The binder, an antibody Fv, covers a patch of helix, strand and loop on an N-acetyltransferase from Corallincola. Every structure and binding effect described here is a computational prediction, not a measurement.

Target: MGTLCCSTRINYHPVNEQHLHALVALDSDPEVMRYINGGNPTPVQHYRERVLPRWQALAERASHLGFFVMEHQEDGRILGWVHNRPFVDAKGDETGELELGYRLFRCEWGQGYAKEAAAWVLNNSKQRKEASKLVAIAMPDNLASIAVMRHVGMSKEHSYTHATGVEVVKYSCQLD

Starting binder: VH: EVQLQQSGPELVKPGASVKMSCKASGYTFTNFGMHWVKQKPGQGLEWIGYIDDRFNVIKYNEKFKGKATLTSDKSSSTAYMELSSLTSEDSAVYYCARGNYFGYWGQGTLVTVSA VL: DIVMTQSPATLSVTPGDRVSLSCRASQSIRNYLHWYRQKSHESPRLLIKYATQSASGIPSRFSGSGSGSDFTLSINSVEPEDVGVYYCQNSYNVPYTFGSGTKLEIK

Predicted starting complex, target first:
Amino acid sequence: MGTLCCSTRINYHPVNEQHLHALVALDSDPEVMRYINGGNPTPVQHYRERVLPRWQALAERASHLGFFVMEHQEDGRILGWVHNRPFVDAKGDETGELELGYRLFRCEWGQGYAKEAAAWVLNNSKQRKEASKLVAIAMPDNLASIAVMRHVGMSKEHSYTHATGVEVVKYSCQLD
Amino acid sequence: EVQLQQSGPELVKPGASVKMSCKASGYTFTNFGMHWVKQKPGQGLEWIGYIDDRFNVIKYNEKFKGKATLTSDKSSSTAYMELSSLTSEDSAVYYCARGNYFGYWGQGTLVTVSA
Amino acid sequence: DIVMTQSPATLSVTPGDRVSLSCRASQSIRNYLHWYRQKSHESPRLLIKYATQSASGIPSRFSGSGSGSDFTLSINSVEPEDVGVYYCQNSYNVPYTFGSGTKLEIK
Repeated sequence: MGTLCCSTRINYHPVNEQHLHALVALDSDPEVMRYINGGNPTPVQHYRERVLPRWQALAERASHLGFFVMEHQEDGRILGWVHNRPFVDAKGDETGELELGYRLFRCEWGQGYAKEAAAWVLNNSKQRKEASKLVAIAMPDNLASIAVMRHVGMSKEHSYTHATGVEVVKYSCQLD
Repeated sequence: EVQLQQSGPELVKPGASVKMSCKASGYTFTNFGMHWVKQKPGQGLEWIGYIDDRFNVIKYNEKFKGKATLTSDKSSSTAYMELSSLTSEDSAVYYCARGNYFGYWGQGTLVTVSA
Repeated sequence: DIVMTQSPATLSVTPGDRVSLSCRASQSIRNYLHWYRQKSHESPRLLIKYATQSASGIPSRFSGSGSGSDFTLSINSVEPEDVGVYYCQNSYNVPYTFGSGTKLEIK
């Protein structure tokens, strides 16, 4: 965990039970969830019983995998989270690629935090030399998310229909 | 400038209740949780619990469930703690403190429980 | 509950001495360890957060080290103003817990 602790402005904390209500609050904001799902709040019990254990299991596999709560170093406020996880295909099988994702509270947008966190994930992924690519997916109209992907050097691969039924674009960059 | 201003000392009888306040200024109140800490005279620090309006959460140390009740008022940027069914074991200084680590503390509220 | 054990209970030193205060957690708390100093009749003051990060405005003579379950606060040249009780604090899980403190005195 020492190698994954911080970037210039941000401390990264593996997600745990203490972050549960923050996860729920972030995912309850319709503007944050605009390009992800319909914005219906997920019950806290679902996060506790299904989501959190699944995310913590990734950290058990390797220290660079999982969901990480982003805390600003100067005042300690919670910015959102970033994840690094195995990318899965439509059948649910791991492809050998890693998937970058992130979500920030609306009041924290426009400060470059997502770009900083994405770069942090990319650097950690390159140092591990275990996967071929870092990938990210977004709806085509999510220009802000795509700008973050391009900032860390990703290029568009293709579009496809995600298992949830929505059209997405896939961006990637090589890790070797 | 971040400040946490606590209410003044309380002298109360056993069995009564007391409600103390912690008024925050110099920051956006709802961006941080507020914690409460007990310190008996000449002794160490004991965490009571916290309240966080942003995430709509209240957590208590099991030792203080039923003893302490945490509330807040966003419009006045004030956190409150009520202690019920007071005994001499409740005589202490009570601090409020802000954040995931306690970078800012109130000056403390002395509660003395005396017959 | 995670028990935080501090040693020594009291440390008597001469100004200019280099000192180390120990804090041990009963299980791994990773880097979720914070150090405070409390002077007589004052509120505690944060010195070090997340085991090694200096709080704002803290003199450079204070430093923190360790991770997991064993932590140290170092004062590389003690000054008379450093008299007080030093507490370590776990924030890894609820309940947050404090050590019993190390009292620093000047001879």

Residues are numbered sequentially along each chain.

## Design 1

Problem: Heavy-chain Phe32 rests on target Asp75 and Arg77, and Phe55 on His21, Ala22, Ala25, Ile78 and Phe105. Light-chain Tyr32 and Tyr50 lie against target His13, hydrogen-bonding to His13 and Glu71 respectively. What follows from heavy-chain Phe32Lys + Phe55Gly and light-chain Tyr32Thr + Tyr50Phe?

Solution: Computed binding goes down sharply, and no reliable pose emerges. Losing three rings and a bonding hydroxyl probably strips away too much interface.

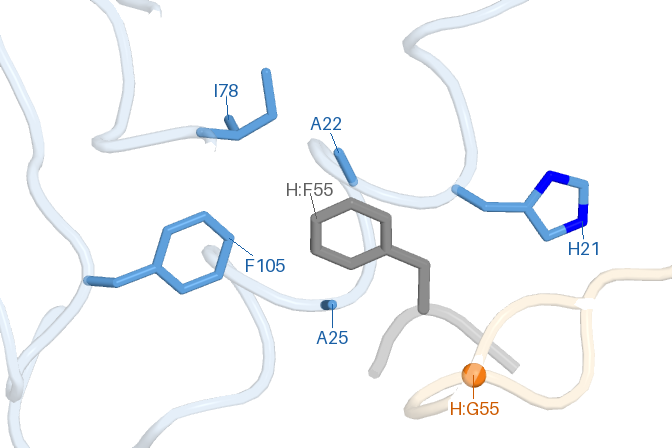
Heavy-chain Phe55Gly is overlaid on the earlier pose near target His21, Ile78 and Phe105, with the old side chain gray, the new orange and the target blue. Dashes in these pictures mark polar contacts in a single prediction; only those that persist from model to model count as bonds in the text.

## Design 2

Problem: Heavy-chain Phe32 meets target Asp75 and Arg77, Tyr101 hydrogen-bonds to the Gly76 backbone, and Phe102 has no steady contact. Light-chain Arg30 touches target Pro14. How does heavy-chain Phe32His + Tyr101Phe + Phe102Met with light-chain Arg30Gly fare?

Solution: The modelled interface improves, making this the running best. His32 keeps the packing and adds a hydrogen bond to the Asp75 backbone, while Phe101 lies against Asp75 and Gly76. Met102 and Gly30 make no lasting contact. A closer fit to this loop may explain the gain, though no change is isolated.

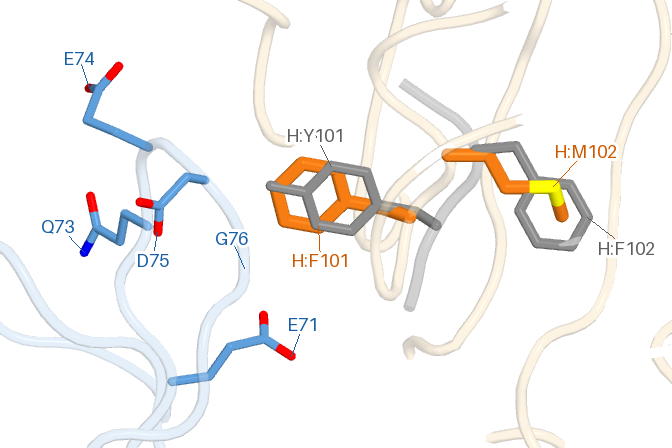
Heavy-chain Tyr101Phe + Phe102Met appears beside target Glu71, Asp75 and Gly76.

## Design 3

Problem: Light-chain Lys49, in the framework, hydrogen-bonds to the backbone of target Gln73, and Tyr96 to Gln18. What does Lys49Tyr + Tyr96Met do?

Solution: This is a much poorer predicted binder, with no dependable pose. Methionine lacks the hydroxyl, and a rigid tyrosine may not reach where lysine does.

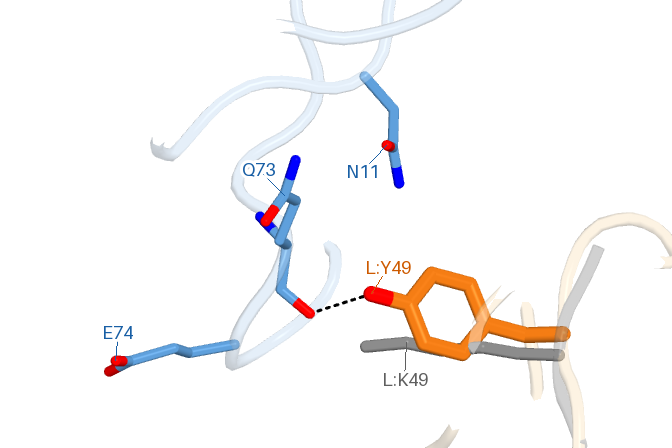
Light-chain Lys49Tyr is shown with target Asn11, Gln73 and Glu74.

## Design 4

Problem: Heavy-chain His32 and Phe101 together cover target Asp75, Gly76 and Arg77. Does His32Arg + Phe101Arg suit this loop?

Solution: The modelled interface deteriorates badly and the pose shifts. Arg32 bonds to target Gln18, Arg101 only grazes Glu71, and contacts with His13, Gly76 and Ile78 disappear. Despite its acidic residues, the loop seems to prefer rings to long, charged side chains.

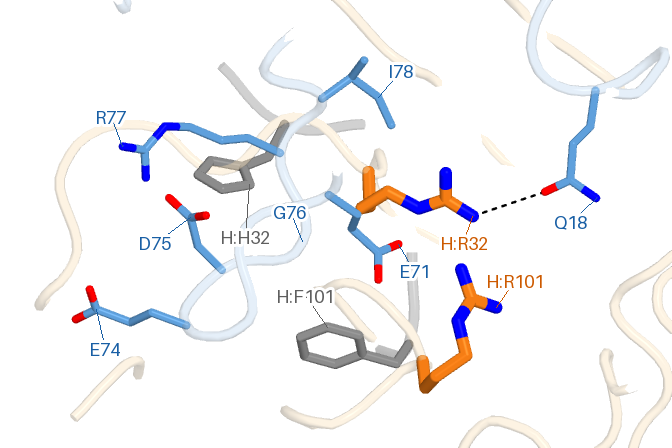
Heavy-chain His32Arg + Phe101Arg is drawn with target Gln18, Glu71 and Asp75.

## Design 5

Problem: Light-chain Gln53 hydrogen-bonds to target Asn11, and Ser91 brushes Gln18. What comes of Gln53Thr + Ser91Thr?

Solution: Computed binding goes down steeply. Thr53 loses Asn11, probably being too short. Thr91 bonds to Gln18 through its backbone, but light-chain Tyr96 loses Gln18 and heavy-chain Phe101 loses Asp75.

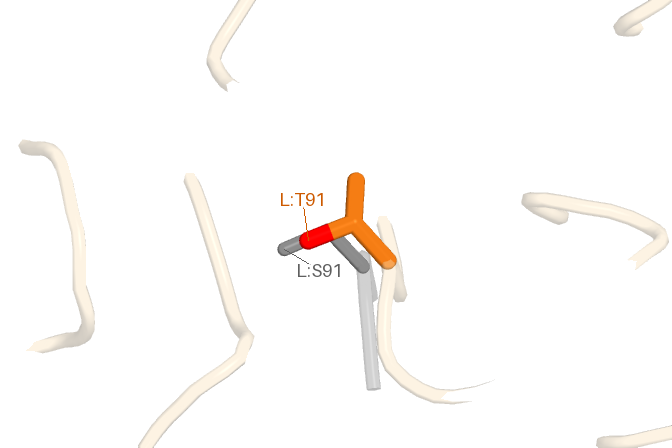
Light-chain Ser91Thr is shown with no target residue near enough to draw.

## Design 6

Problem: Heavy-chain Arg54 bonds to the backbone of target Ile78 and touches Phe105, Phe55 fills the neighbouring hydrophobic patch, and Asn56 skims His21. Light-chain Tyr92 bonds through its backbone to target Gln18. What about heavy-chain Arg54Val + Phe55Trp + Asn56Tyr with light-chain Tyr92Ser?

Solution: It is expected to be a far weaker binder, and its placement is uncertain. Valine cannot supply arginine's bond, and two bulkier side chains may crowd the patch.

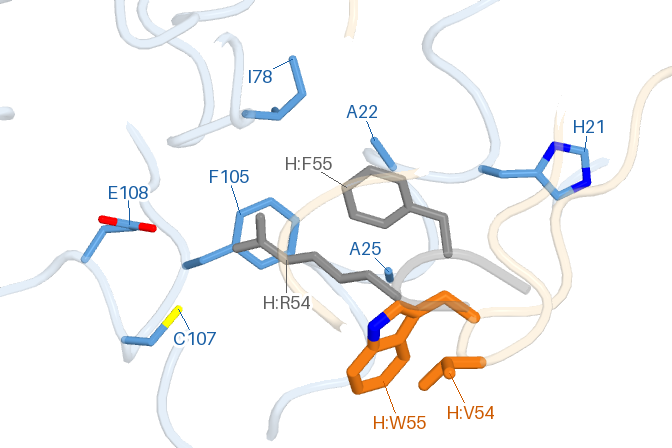
Heavy-chain Arg54Val + Phe55Trp is overlaid on the earlier pose near target His21, Ile78 and Phe105.

## Design 7

Problem: Heavy-chain Phe55 covers that patch, and Asn100 hydrogen-bonds to target Glu71 and Gly76. Light-chain Tyr32 bonds to target His13, and Tyr92 to Gln18. What results from heavy-chain Phe55Ala + Asn100Asp and light-chain Tyr32Trp + Tyr92Phe?

Solution: The result is a much poorer predicted binder without a trustworthy pose. Plausibly, alanine leaves the patch bare and aspartate repels Glu71.

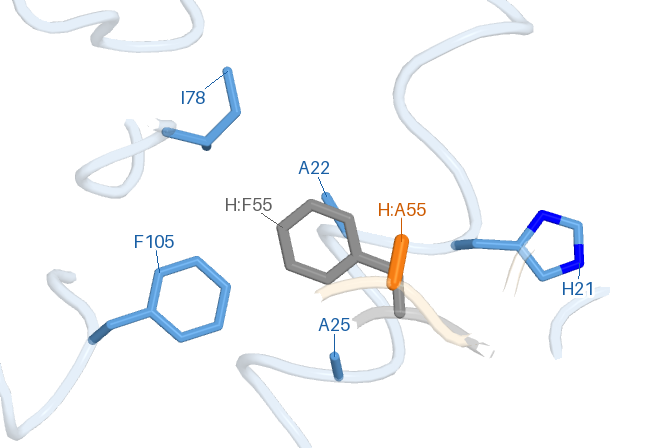
Heavy-chain Phe55Ala is overlaid on the earlier pose beside target His21, Ile78 and Phe105.

## Design 8

Problem: Heavy-chain Phe55 contacts the patch around target Ile78, and Phe101 meets Asp75 and Gly76. Light-chain Tyr50 engages target His13 and Glu71, and Tyr96 bonds to Gln18. How does heavy-chain Phe55Ala + Phe101Leu with light-chain Tyr50Gln + Tyr96Lys compare?

Solution: Computed binding stays about level, and the running best stands. The pose is different: Ala55 makes a backbone bond with target Gly96, Lys96 forms a salt bridge with target Glu130, and Leu101 and Gln50 have no steady partner. The tie therefore says little about what the original site tolerates.

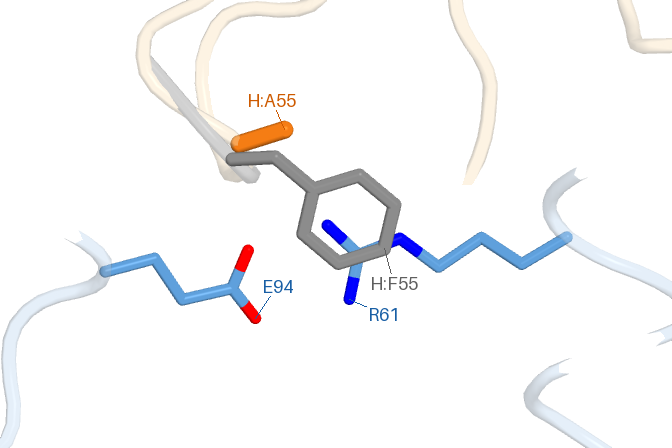
Heavy-chain Phe55Ala is shown near target Arg61 and Glu94, with the old binder laid onto the new pose.

## Design 9

Problem: Heavy-chain Arg98 grazes target Asp75. Light-chain Tyr50 engages target His13 and Glu71, Gln53 bonds to Asn11, and Asn93 brushes Gln18. What happens with heavy-chain Arg98Gln and light-chain Tyr50Trp + Gln53Pro + Asn93Asp?

Solution: The modelled interface deteriorates severely, leaving no credible pose. Tryptophan and proline probably forfeit the hydrogen bonds to the target's strands.

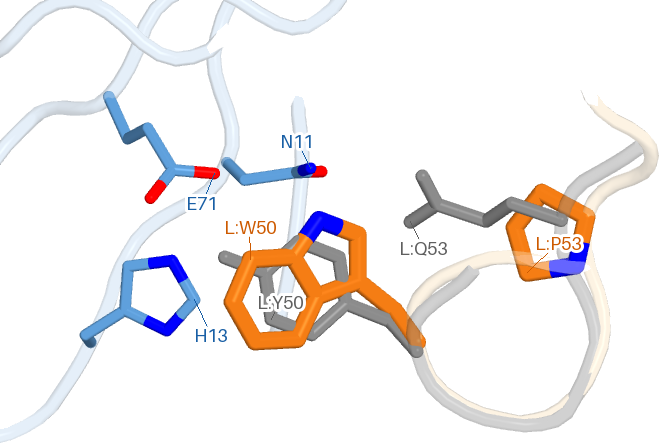
Light-chain Tyr50Trp + Gln53Pro is overlaid on the earlier pose by target Asn11, His13 and Glu71.

## Design 10

Problem: Neither heavy-chain Asp53 nor light-chain Val94 touches the target steadily. What is the effect of Asp53Glu + Val94Gly?

Solution: Computed binding goes up, and this becomes the running best. Neither new residue makes steady contact, but light-chain Asn93 gains two hydrogen bonds to target Gln18 as Tyr92 loses its one. Light-chain Tyr32 moves its bond from target His13 to Asn16. Glycine's flexibility may let CDR-L3 settle, though Glu53 could also contribute.

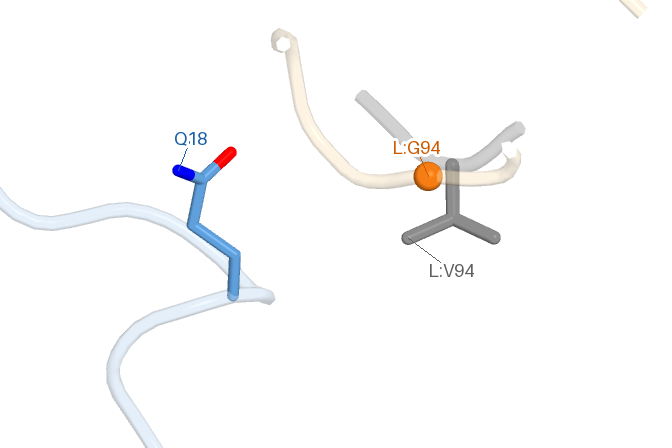
Light-chain Val94Gly appears near target Gln18.

## Design 11

Problem: Heavy-chain Arg54 meets target Ile78 and Phe105 and now forms a salt bridge with Glu108. Phe55 packs alongside, Phe101 covers target Asp75 and Gly76, and light-chain Asn93 holds Gln18. What does heavy-chain Arg54Tyr + Phe55Leu + Phe101Leu with light-chain Asn93Ser give?

Solution: A far weaker binder is expected, in another pose. Tyr54 lands on target Gln127 and Leu55 on Ser63 and Asn124, while Leu101 skims Glu60 and Ser93 has no stable contact. Several anchors have probably gone at once.

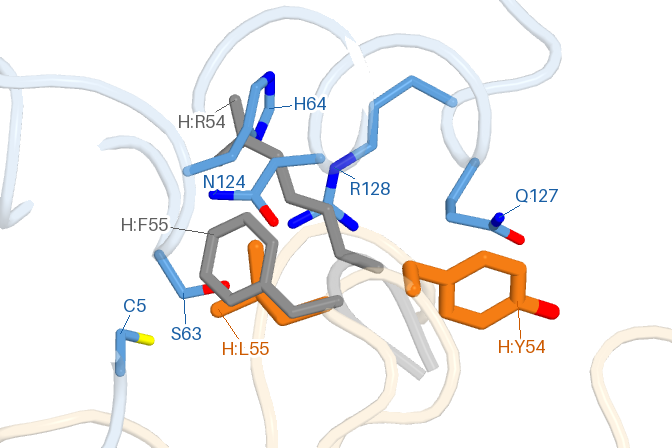
Heavy-chain Arg54Tyr + Phe55Leu is shown near target Ser63, Asn124 and Gln127, with the old binder laid onto the new pose.

## Design 12

Problem: Heavy-chain Gly33 and light-chain Thr52 lack steady target contacts. What follows from Gly33Ala + Thr52Ser?

Solution: Computed binding is essentially unchanged, so the running best stays. Both small replacements remain out of steady contact, which likely explains the tie.

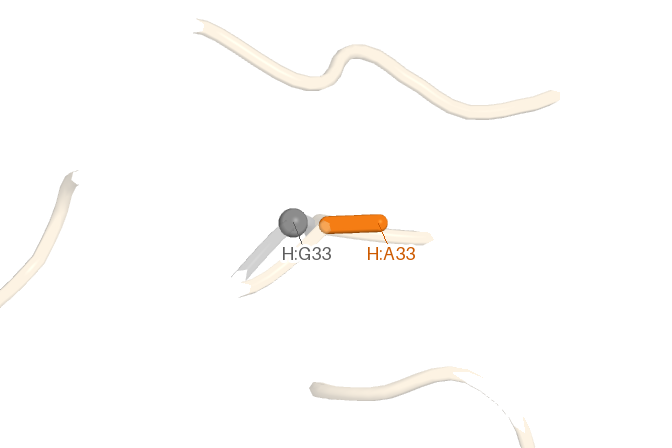
Heavy-chain Gly33Ala is pictured with no target residue within drawing range.

## Design 13

Problem: Heavy-chain Phe55 touches target His21, Ala22, Ile78 and Phe105, and light-chain Asn93 bonds twice to Gln18. How does Phe55Lys + Asn93Gln perform?

Solution: Computed binding goes down heavily. Lys55 keeps His21 and Ala22 but loses Ile78 and Phe105, presumably because a charged chain suits them poorly. Gln93 lets go of Gln18, although light-chain Tyr92 regains its backbone bond there.

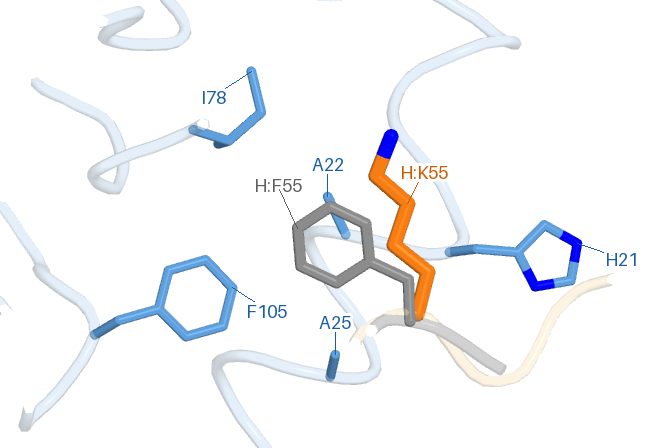
Heavy-chain Phe55Lys is drawn with target His21, Ala22, Ile78 and Phe105.

## Design 14

Problem: Heavy-chain Phe101 lies on target Asp75 and Gly76, and light-chain Tyr96 now only grazes Gln18. What does Phe101Tyr + Tyr96His do?

Solution: This is a poorer predicted binder. Tyr101 bonds to the Gln73 and Gly76 backbones but leaves Asp75. His96 makes no steady contact, and light-chain Asn93 loses a bond to Gln18. These losses apparently outweigh the new bonds.

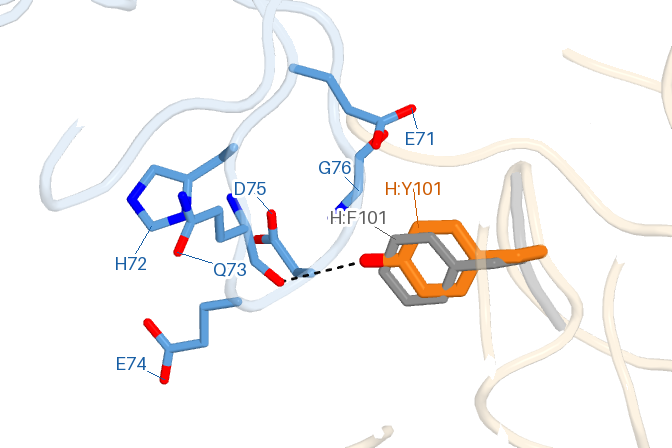
Heavy-chain Phe101Tyr appears beside target Gln73, Asp75 and Gly76.

## Design 15

Problem: Heavy-chain Arg98 skims target Asp75, and Asn100 bonds to Glu71 and Gly76. Light-chain Lys49 bonds to target Gln73, and Asn93 to Gln18. What comes of heavy-chain Arg98His + Asn100Leu with light-chain Lys49Trp + Asn93Ser?

Solution: The modelled interface deteriorates greatly, and the binder sits differently. Leu100 rests on target Glu71, Trp49 meets Cys5 and His13, Ser93 brushes Glu17, and His98 has no steady partner. Packing seems a poor substitute for the lost hydrogen bonds.

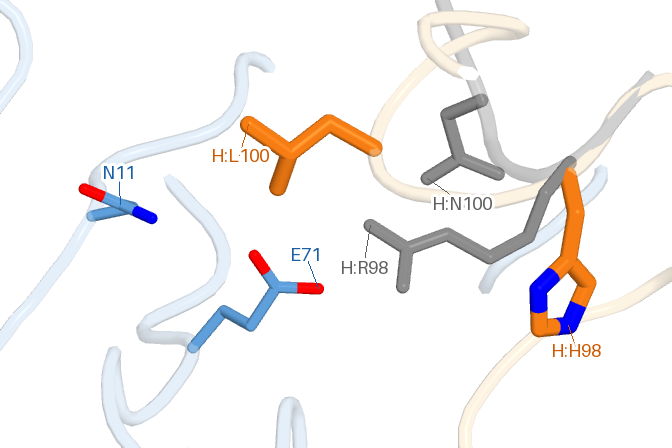
Heavy-chain Arg98His + Asn100Leu is shown near target Asn11 and Glu71, with the old binder laid onto the new pose.

## What the target wants

Design 10 is the best overall, a far better predicted binder than the start, with a confidently modelled interface. It carries heavy-chain Phe32His + Asp53Glu + Tyr101Phe + Phe102Met and light-chain Arg30Gly + Val94Gly.

Final binder: VH: EVQLQQSGPELVKPGASVKMSCKASGYTFTNHGMHWVKQKPGQGLEWIGYIDERFNVIKYNEKFKGKATLTSDKSSSTAYMELSSLTSEDSAVYYCARGNFMGYWGQGTLVTVSA VL: DIVMTQSPATLSVTPGDRVSLSCRASQSIGNYLHWYRQKSHESPRLLIKYATQSASGIPSRFSGSGSGSDFTLSINSVEPEDVGVYYCQNSYNGPYTFGSGTKLEIK

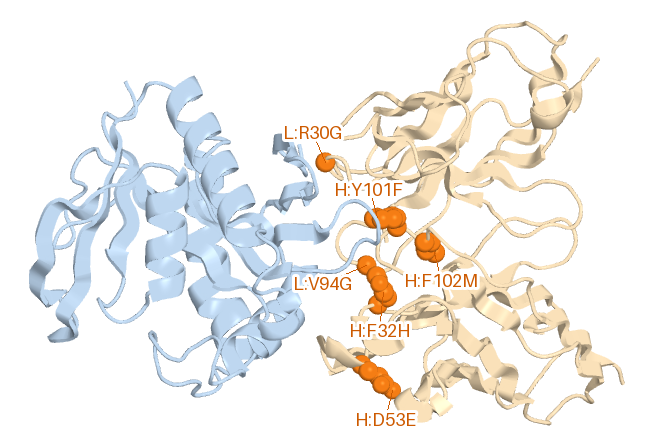
The final complex shows the target in pale blue, the binder in pale orange and the changed side chains as orange spheres.

Changes always come in groups, so single-position preferences are inferences. On the heavy chain, the predictions favor Phe55's ring against target His21, Ala22, Ile78 and Phe105, with positively charged Arg54 reaching Glu108. They also favor the rings of His32 and Phe101 on the target loop around Asp75, and neutral, polar Asn100 bonding to Glu71 and Gly76.

On the light chain, they favor Tyr32 and Tyr50 around target His13, long polar Lys49 and Gln53 reaching Gln73 and Asn11, and Asn93 holding Gln18 beside a flexible Gly94.

The predictions argue against paired arginines at heavy-chain 32 and 101, replacing heavy-chain Phe55 at this site, and trading the hydrogen bonds of heavy-chain Asn100 or light-chain Lys49 for hydrophobic bulk.